Editing a minibinder against a resolvase

The target was a resolvase from Agathobacter rectalis, possibly a single domain of it: MGKAKKKRNMMREEIPCIVFLSSNENKDEELAEKKENRQFKYIYDYAKAHGLVPVRIARRGCMSQNVCNQMFERCLSLMYKGKARAVVVANMASISSSMCDAYKKIGLINENGFKIFSVDEGELKLNLIGFKEEQNIEEKR

The starting binder had 65 residues: LEEELAKEILKSVKKGKAKSKKEGLKGLEIIADMLADDVDEEEKKKLKEAAEEVKKIIKEKFPKQ

Co-folded model of the target and the binder:
């Protein structure tokens, strides 16, 4: 009993995560499903190595980018409700077709105390000093 | 939030003209997943309405059954 407890206590906390699968394949549901299955295997291996426990799986399929955006917003809502603490994607393109929009989504997740991981890039953080709580943004003071 | 996702799903299925039965079924799967969550009765009603519209599109385009 003691050895298993010691190993458990020394491991970092396991983080419940939402696996977000999006291949941007709009023409063929079967091809989208195959690509998403590859993404899932890729993400699963990463999650095991990094203490991430998949508790929800979001599959976009051949749905539009607008559906993808709304599914991503639902992931954030689920995290607000305590259902998970992180989102995991295979790559940046799975977050959005626009890099600017992808960074905005990453920032929103980070700002709210949640984490987002990409297997290709690792943990995604906006390196914005004071962004988290102070909100040192000079809109109009 | 769930209502807007359901509306986008319906729009996506309509735009694709449900060229694949699997596209429509994916949309239903996503709506069913939302219905499995604890949503209020008003939102639940709207989700069920969206699901019925998706089912109608599937039946009209793929009367395979």
């Amino acid at each position: 009993m003691g050895k298993a407890k010691k190993k458990r206590n020394m491991m970092r906390e396991e983080i419940p995560c939402i696996v977000f699968l999006s291949s941007n394949e709009n023409k063929d549901e079967e091809l989208a499903e195959k690509k998403e299955n590859r993404q899932f295997k890729y993400i699963y291996d990463y999650a095991k190595a990094h203490g991430l426990v998949p508790v929800r799986i979001a599959r976009r399929g051949c749905m539009s980018q607008n559906v993808c955006n709304q599914m991503f917003e639902r992931c954030l809502s689920l995290m607000y409700k305590g259902k998970a603490r992180a989102v995991v994607v295979a790559n940046m393109a799975s977050i959005s077709s626009s890099m600017c929009d992808a960074y905005k989504k990453i920032g929103l997740i980070n700002e709210n105390g949640f984490k987002i991981f990409s297997v290709d890039e690792g943990e995604l953080k906006l390196n914005l000093i004071g962004f988290k709580e102070e909100q040192n943004i000079e809109e109009k003071r | 939030l769930e209502e807007e996702l359901a509306k986008e799903i319906l729009k996506s299925v309509k735009k694709g003209k449900a060229k694949s039965k699997k596209e429509g079924l994916k949309g239903l799967e996503i709506i069913a997943d939302m219905l499995a969550d604890d949503v209020d009765e008003e939102e639940k009603k709207k989700l069920k309405e969206a699901a019925e519209e998706v089912k109608k599109i599937i039946k009209e385009k793929f009367p395979k059954q």

Two binder helices met the site. The first laid Leu5 and Ile9 against a partly hydrophobic patch formed by target Val67, Gln70 and Met71. The second ran from the target's acidic Glu29 and Glu30, past its Arg60 to Ser64 loop, to its basic Arg56 and Arg74.

All structures and binding outcomes here were computed, not measured. Each design was made by editing the best binder so far, called the reference, and was compared with it.

Design 1. Consider E2N with K22I: predicted affinity fell far below the reference's. Binder Glu2 had only grazed target Arg74 and Lys81, whereas Lys22 had formed a salt bridge with target Glu30. The variant could not be placed reliably on the target, but losing that charge pair seemed the likelier cost.

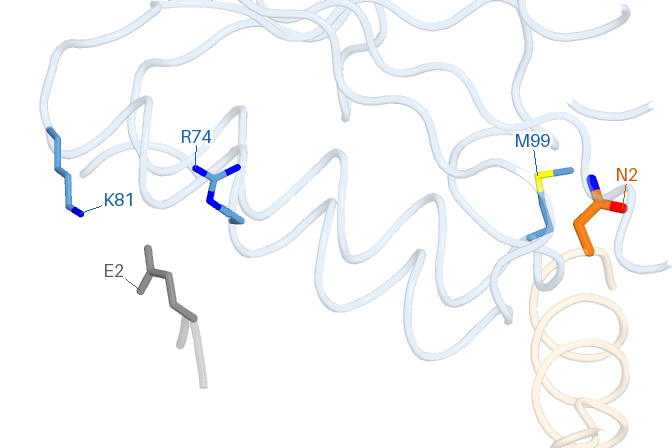
E2N overlaid on the reference pose, with the old side chain gray, the new one orange, and target Arg74, Lys81 and Met99 blue. In every panel, a dashed line is a polar contact in that particular model; the text goes by what most predictions agree on, which may be fewer bonds.

Design 2. After K22A and E23S, modelled binding deteriorated sharply. Binder Lys22 had rested against target Glu29 and Glu30, and binder Glu23 against target Cys62. No dependable complex emerged, perhaps because the shorter, neutral side chains gave up both reach and the salt bridge.

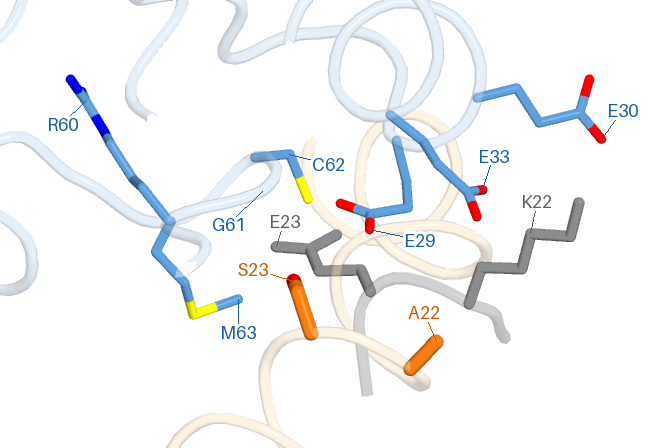
K22A and E23S overlaid on the reference pose, near target Glu29, Glu30 and Cys62.

Design 3. K22R with M34Q probably impaired binding, according to the prediction, and left the binder's position uncertain. Arginine preserved the positive charge facing target Glu30, though in a different shape. Glutamine put a polar amide where binder Met34 had leaned on target Arg74. Either edit could have been responsible.

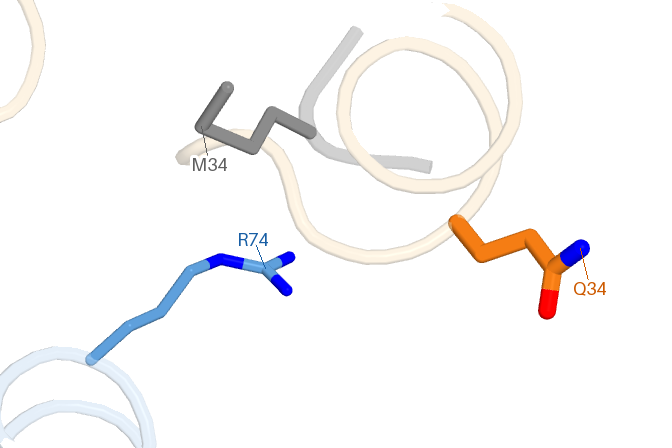
M34Q overlaid on the reference pose, beside target Arg74.

Design 4. The E4Q, L5S and S20A variant was predicted to bind far less tightly, with no convincing placement. Binder Glu4 had barely reached the target and Ser20 had no lasting contact, but Leu5 had sat against target Gln70 and Met71. Small, polar serine plausibly left that surface uncovered.

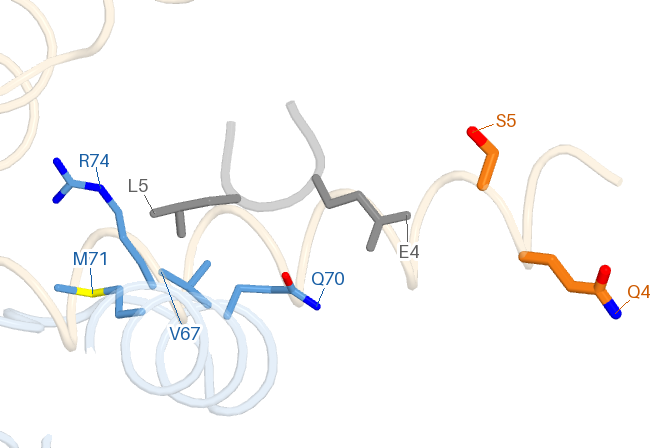
L5S and E4Q overlaid on the reference pose, near target Val67, Gln70 and Met71.

Design 5. Modelled with the target, the E2D, E8I and D37E variant seemed a much weaker binder. Binder Glu2 had been peripheral, Glu8 had lain along target Asn66, Val67 and Gln70, and binder Asp37 had paired with target Arg56 and Arg74. Branching at position 8 or extra length at 37 may have spoiled the fit, but there was no reliable structure to check.

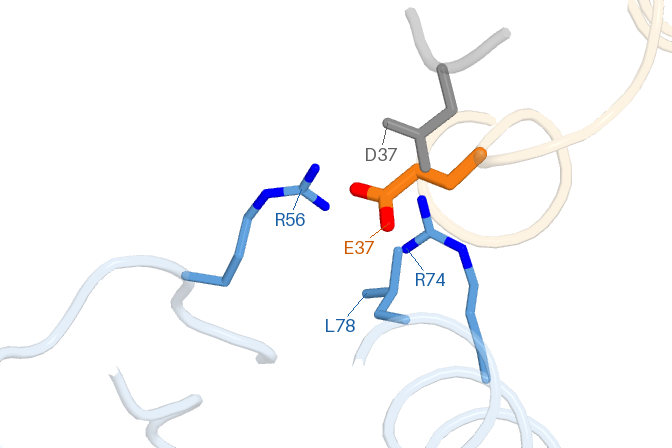
D37E overlaid on the reference pose, near target Arg56, Arg74 and Leu78.

Design 6. With E2D and I9W, computed affinity was greatly lowered, and no trustworthy pose was found. Binder Glu2 had made only glancing contact, while Ile9 had nestled against target Val67. Tryptophan's broad ring may have been too large for that spot.

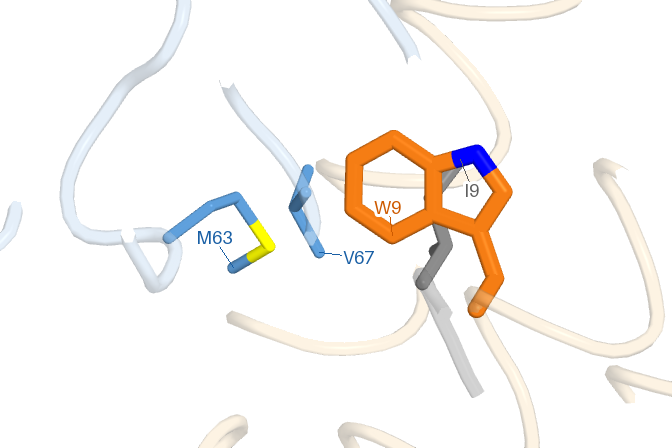
I9W beside target Met63 and Val67.

Design 7. Predicted binding after A18L and K26H improved. Binder Lys26 had touched target Glu29, Gly61 and Met63, but held its positive charge close to target Arg59. Histidine, usually neutral, instead hydrogen-bonded to Arg59 and to the target backbone at Arg59 and Arg60. Binder Glu2 also gained a salt bridge with target Arg74. Position 18 made no steady contact either way, so replacing repulsion with hydrogen bonds was the likelier explanation. Both edits entered the reference.

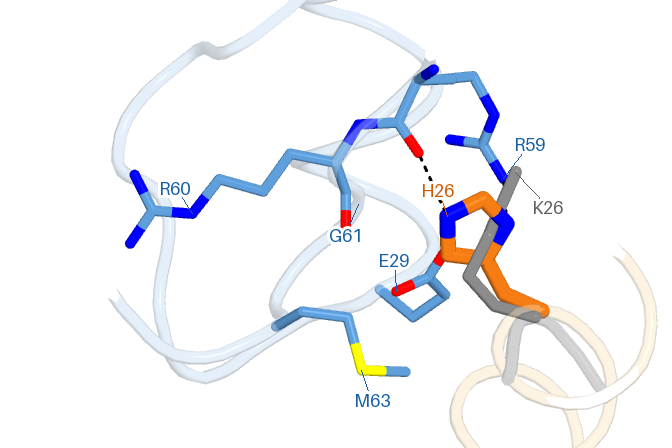
K26H among target Glu29, Arg59, Arg60 and Met63.

Design 8. E8A, K17V and H26L were expected to impair binding severely, and gave no clear binding mode. Binder Lys17 had no regular partner, while alanine shortened the side chain facing target Asn66, Val67 and Gln70. Leucine could not supply the side-chain hydrogen bonds of binder His26, a plausible loss beside target Arg59.

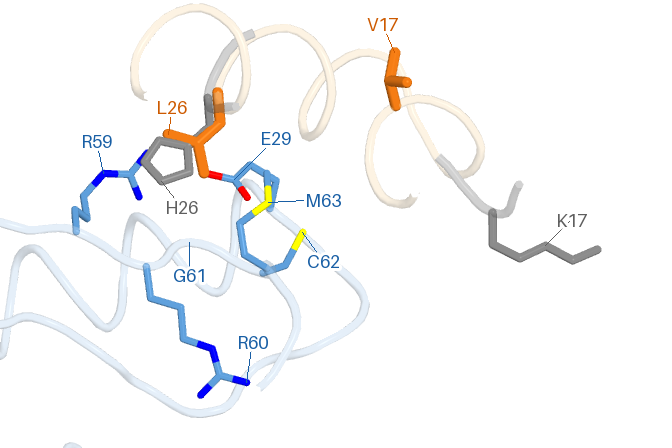
H26L and K17V overlaid on the reference pose, with target Glu29, Arg59 and Arg60.

Design 9. The L5W and S12Y variant may well have bound far less tightly, judging by the prediction. Binder Leu5 had fitted against target Gln70 and Met71, and binder Ser12 had brushed target Met63, Ser64 and Val67. The new contacts were unresolved, but two large aromatic side chains could have crowded this face of the helix.

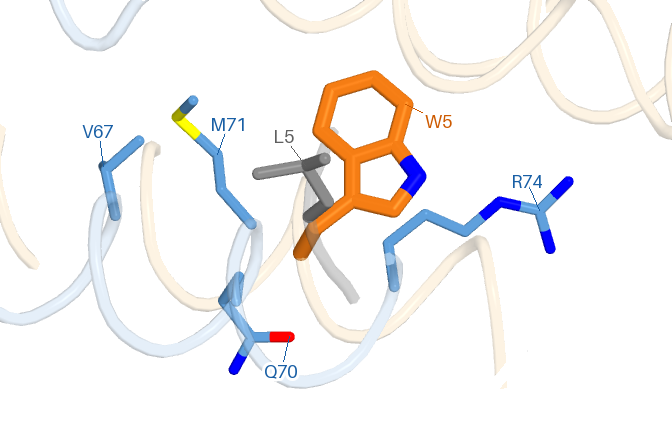
L5W near target Val67, Gln70, Met71 and Arg74.

Design 10. The K19L, K22H and D37Y variant appeared much weaker in the model and had no settled position. It gave up binder Lys19, which had touched target Lys27, along with two charged anchors: binder Lys22, paired with target Glu33 in this reference, and binder Asp37, paired with target Arg56 and Arg74. Losing attraction at both ends of the site probably mattered.

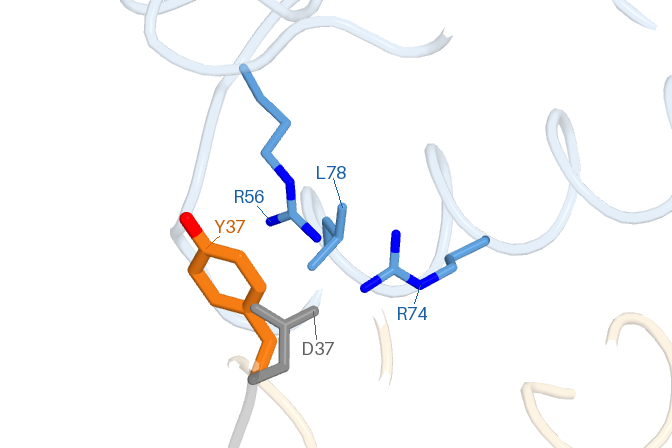
D37Y near target Arg56, Arg74 and Leu78.

Design 11. Consider S12D with H26L: predicted affinity dropped steeply, leaving no credible complex. Binder Ser12 had only skimmed the target around Ser64, whereas binder His26 had hydrogen-bonded to target Arg59 and Arg60. Suspicion again fell on leucine, although the aspartate's effect could not be separated.

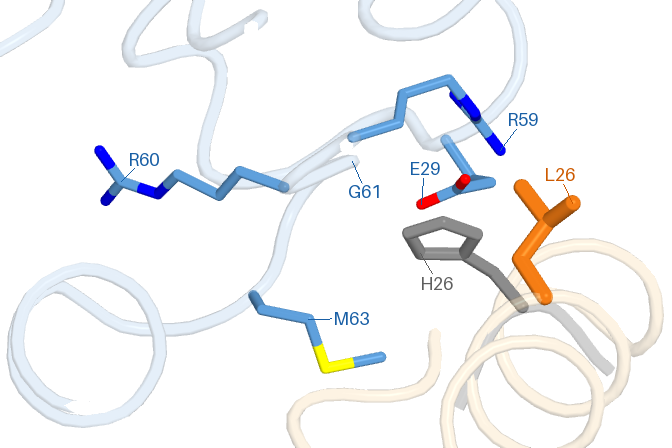
H26L overlaid on the reference pose, near target Glu29, Arg59 and Arg60.

Design 12. After G16S, K19E and H26K, computed binding deteriorated greatly, and the pose became uncertain. Binder Gly16 had no stable contact, and Lys19 had lain against target Lys27. Restoring lysine at binder position 26 presumably revived the repulsion with target Arg59, though the two loop edits may also have contributed.

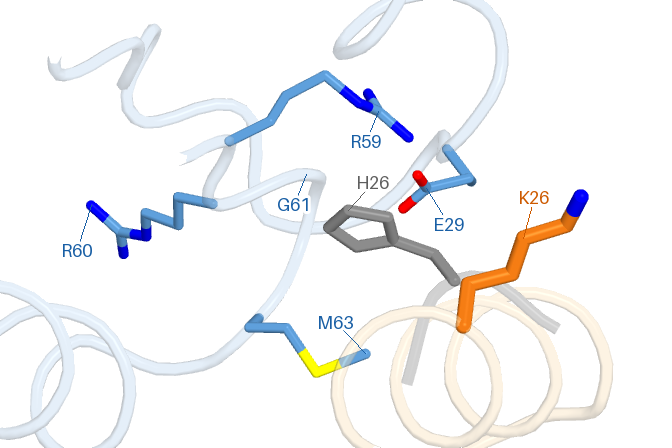
H26K overlaid on the reference pose, near target Glu29, Arg59 and Met63.

Design 13. E8A, I9L and S12D probably improved binding, by the model's account. Binder Asp12 hydrogen-bonded to target Ser64, which serine had hardly reached. Binder Leu9 touched target Met63 as well as Val67, while binder Ala8 kept target Val67 and Gln70 but lost Asn66. Binder His26 traded its bond to the target's Arg60 backbone for one to Glu29. All three edits were carried forward, making H26L look more responsible for designs 8 and 11, which had included E8A and S12D respectively.

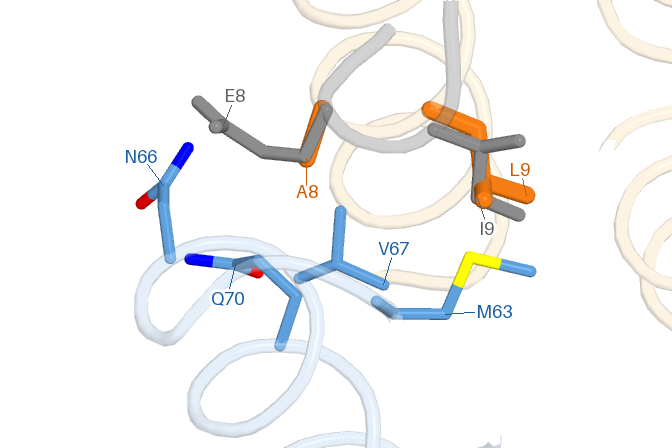
E8A and I9L beside target Met63, Asn66, Val67 and Gln70.

Design 14. The E4L and M34Y variant was predicted to bind about as tightly as the reference. Binder Leu4 made fuller contact with target Gln70, and binder Tyr34 hydrogen-bonded to that residue's backbone while staying against target Arg74. Binder Ala8 and Asp12 gained contacts too, but Leu5 lost target Met71 and Leu9 lost target Met63. Gains and losses apparently cancelled, and neither edit was kept.

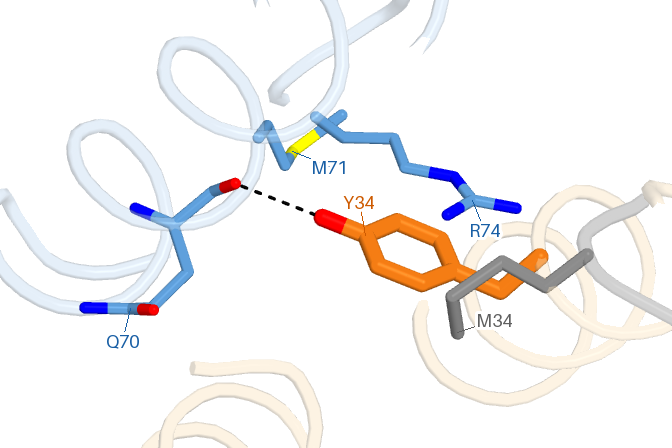
M34Y beside target Gln70, Met71 and Arg74.

Design 15. In the modelled complex, the L1M, A8I and M34D variant seemed a far weaker binder, with no reliable orientation. Binder Leu1 had no persistent contact in the reference. Isoleucine may have crowded target Val67 and Gln70 where binder Ala8 had fitted. Aspartate, despite its complementary charge, may have been too short to replace binder Met34 along target Arg74.

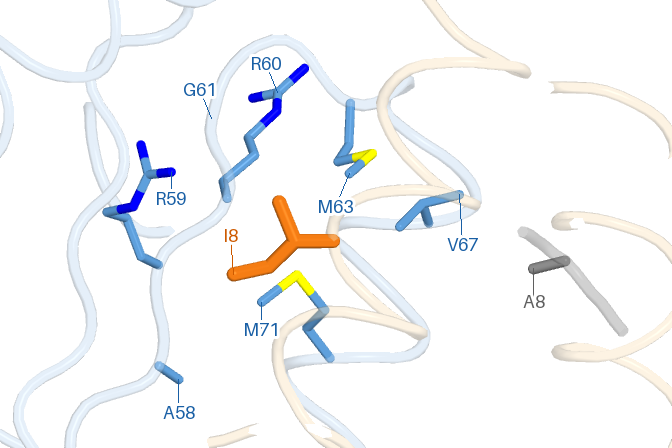
A8I overlaid on the reference pose, with target Met63, Val67 and Met71.

Design 16. With E23Q and V39I, predicted affinity was raised. Binder Glu23 had touched target Glu29 and Cys62, whereas glutamine lay against Cys62 and Met63, plausibly relieving repulsion between the two acids. Binder Asp12 gained packing against target Met63 and Ser64 and a bond to the Ser64 backbone, although binder His26 lost its Glu29 bond and Met63 contact. Position 39 had no steady partner before or after. Both edits joined the reference.

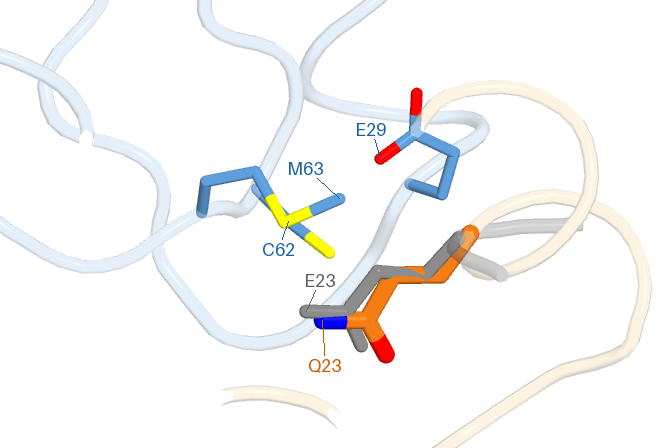
E23Q near target Glu29, Cys62 and Met63.

Design 17. Modelled binding after E3D and L9I improved, and this became the reference. Neither acid at binder position 3 engaged the target consistently, and the restored Ile9 kept target Val67 while giving up Met63. The contacts did not explain the gain.

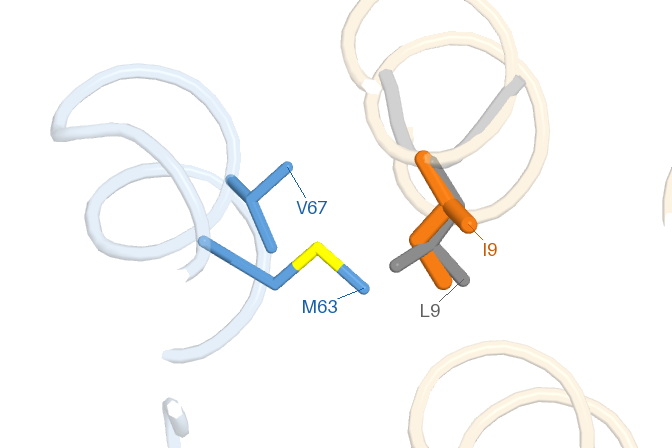
L9I beside target Met63 and Val67.

Design 18. L5F, I9L and Q23N were predicted to impair binding greatly. Binder Phe5 added target Val67 to its contacts, but binder Leu9 scarcely reached it. Binder Asn23 left target Cys62 and Met63, bonding to target Glu29 through its own backbone, and binder Asp12 lost its packing and backbone bond on the target loop. Since Leu9 had been tolerated earlier, the bulkier ring or shorter amide more likely disturbed the fit.

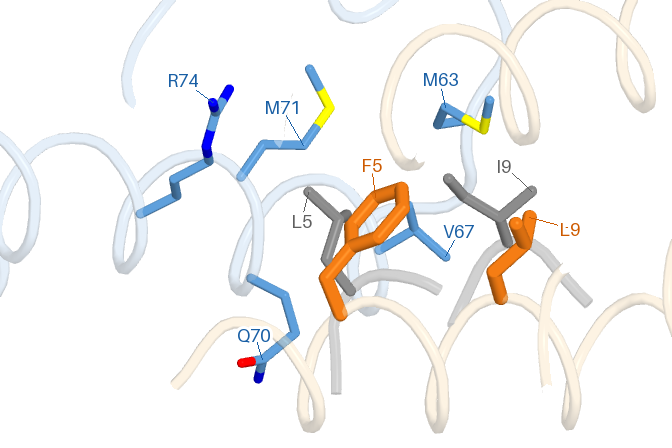
L5F and I9L near target Met63, Val67, Gln70 and Met71.

Design 19. The I30A and M34L variant may well have bound less tightly, going by the computed result. Binder Leu34 still rested on target Arg74, but binder Ala30 lost isoleucine's contact with target Met71. That missing hydrophobic contact was the likelier cause, and new contacts from binder Asp12 and His26 apparently did not compensate.

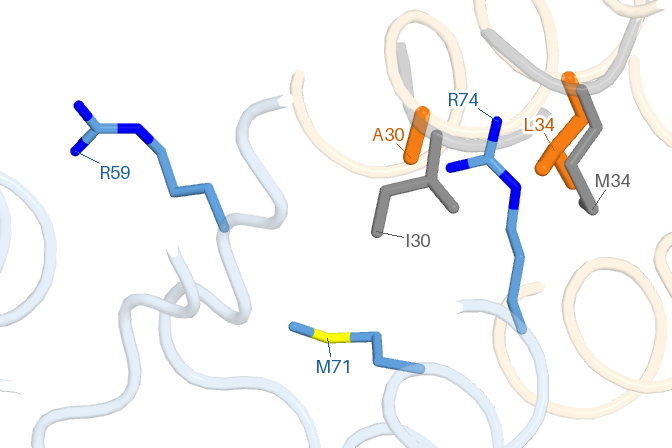
M34L and I30A near target Arg59, Met71 and Arg74.

The best overall was design 17, which carried E3D, E8A, S12D, A18L, E23Q, K26H and V39I. Its interface was modelled with confidence, and its predicted binding was far better than the starting binder's.

Its sequence was: LEDELAKAILKDVKKGKLKSKKQGLHGLEIIADMLADDIDEEEKKKLKEAAEEVKKIIKEKFPKQ

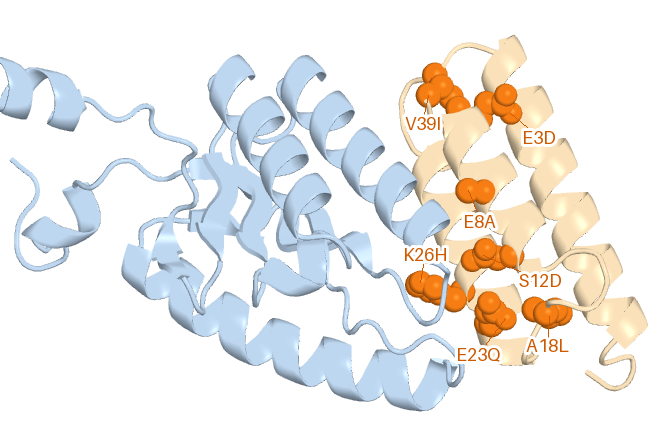
The final complex, with the target pale blue, the binder pale orange, and side chains that differ from the start as orange spheres.

Against the target helix bearing Val67, Gln70 and Met71, the predictions favored modest aliphatic side chains: binder Leu5, Ala8, Ile9 and Ile30. Along the target's Arg59 to Ser64 stretch, they favored polar ones, with binder Asp12 bonding to Ser64, neutral Gln23 lying against Cys62 and Met63, and His26 bonding to Arg59. Complementary charges flanked these contacts, pairing binder Lys22 with target Glu33, binder Asp37 with target Arg56 and Arg74, and binder Glu2 with target Lys81. Binder position 34 suited a long side chain against target Arg74, with methionine retained and tyrosine apparently tolerated.

The predictions disfavored designs with aromatics at binder positions 5, 9 or 12, isoleucine at 8, small residues at 5 or 30, lysine or leucine at 26, or replacements for Lys22 or Asp37. Because every design combined edits, these preferences remained inferences about the individual positions.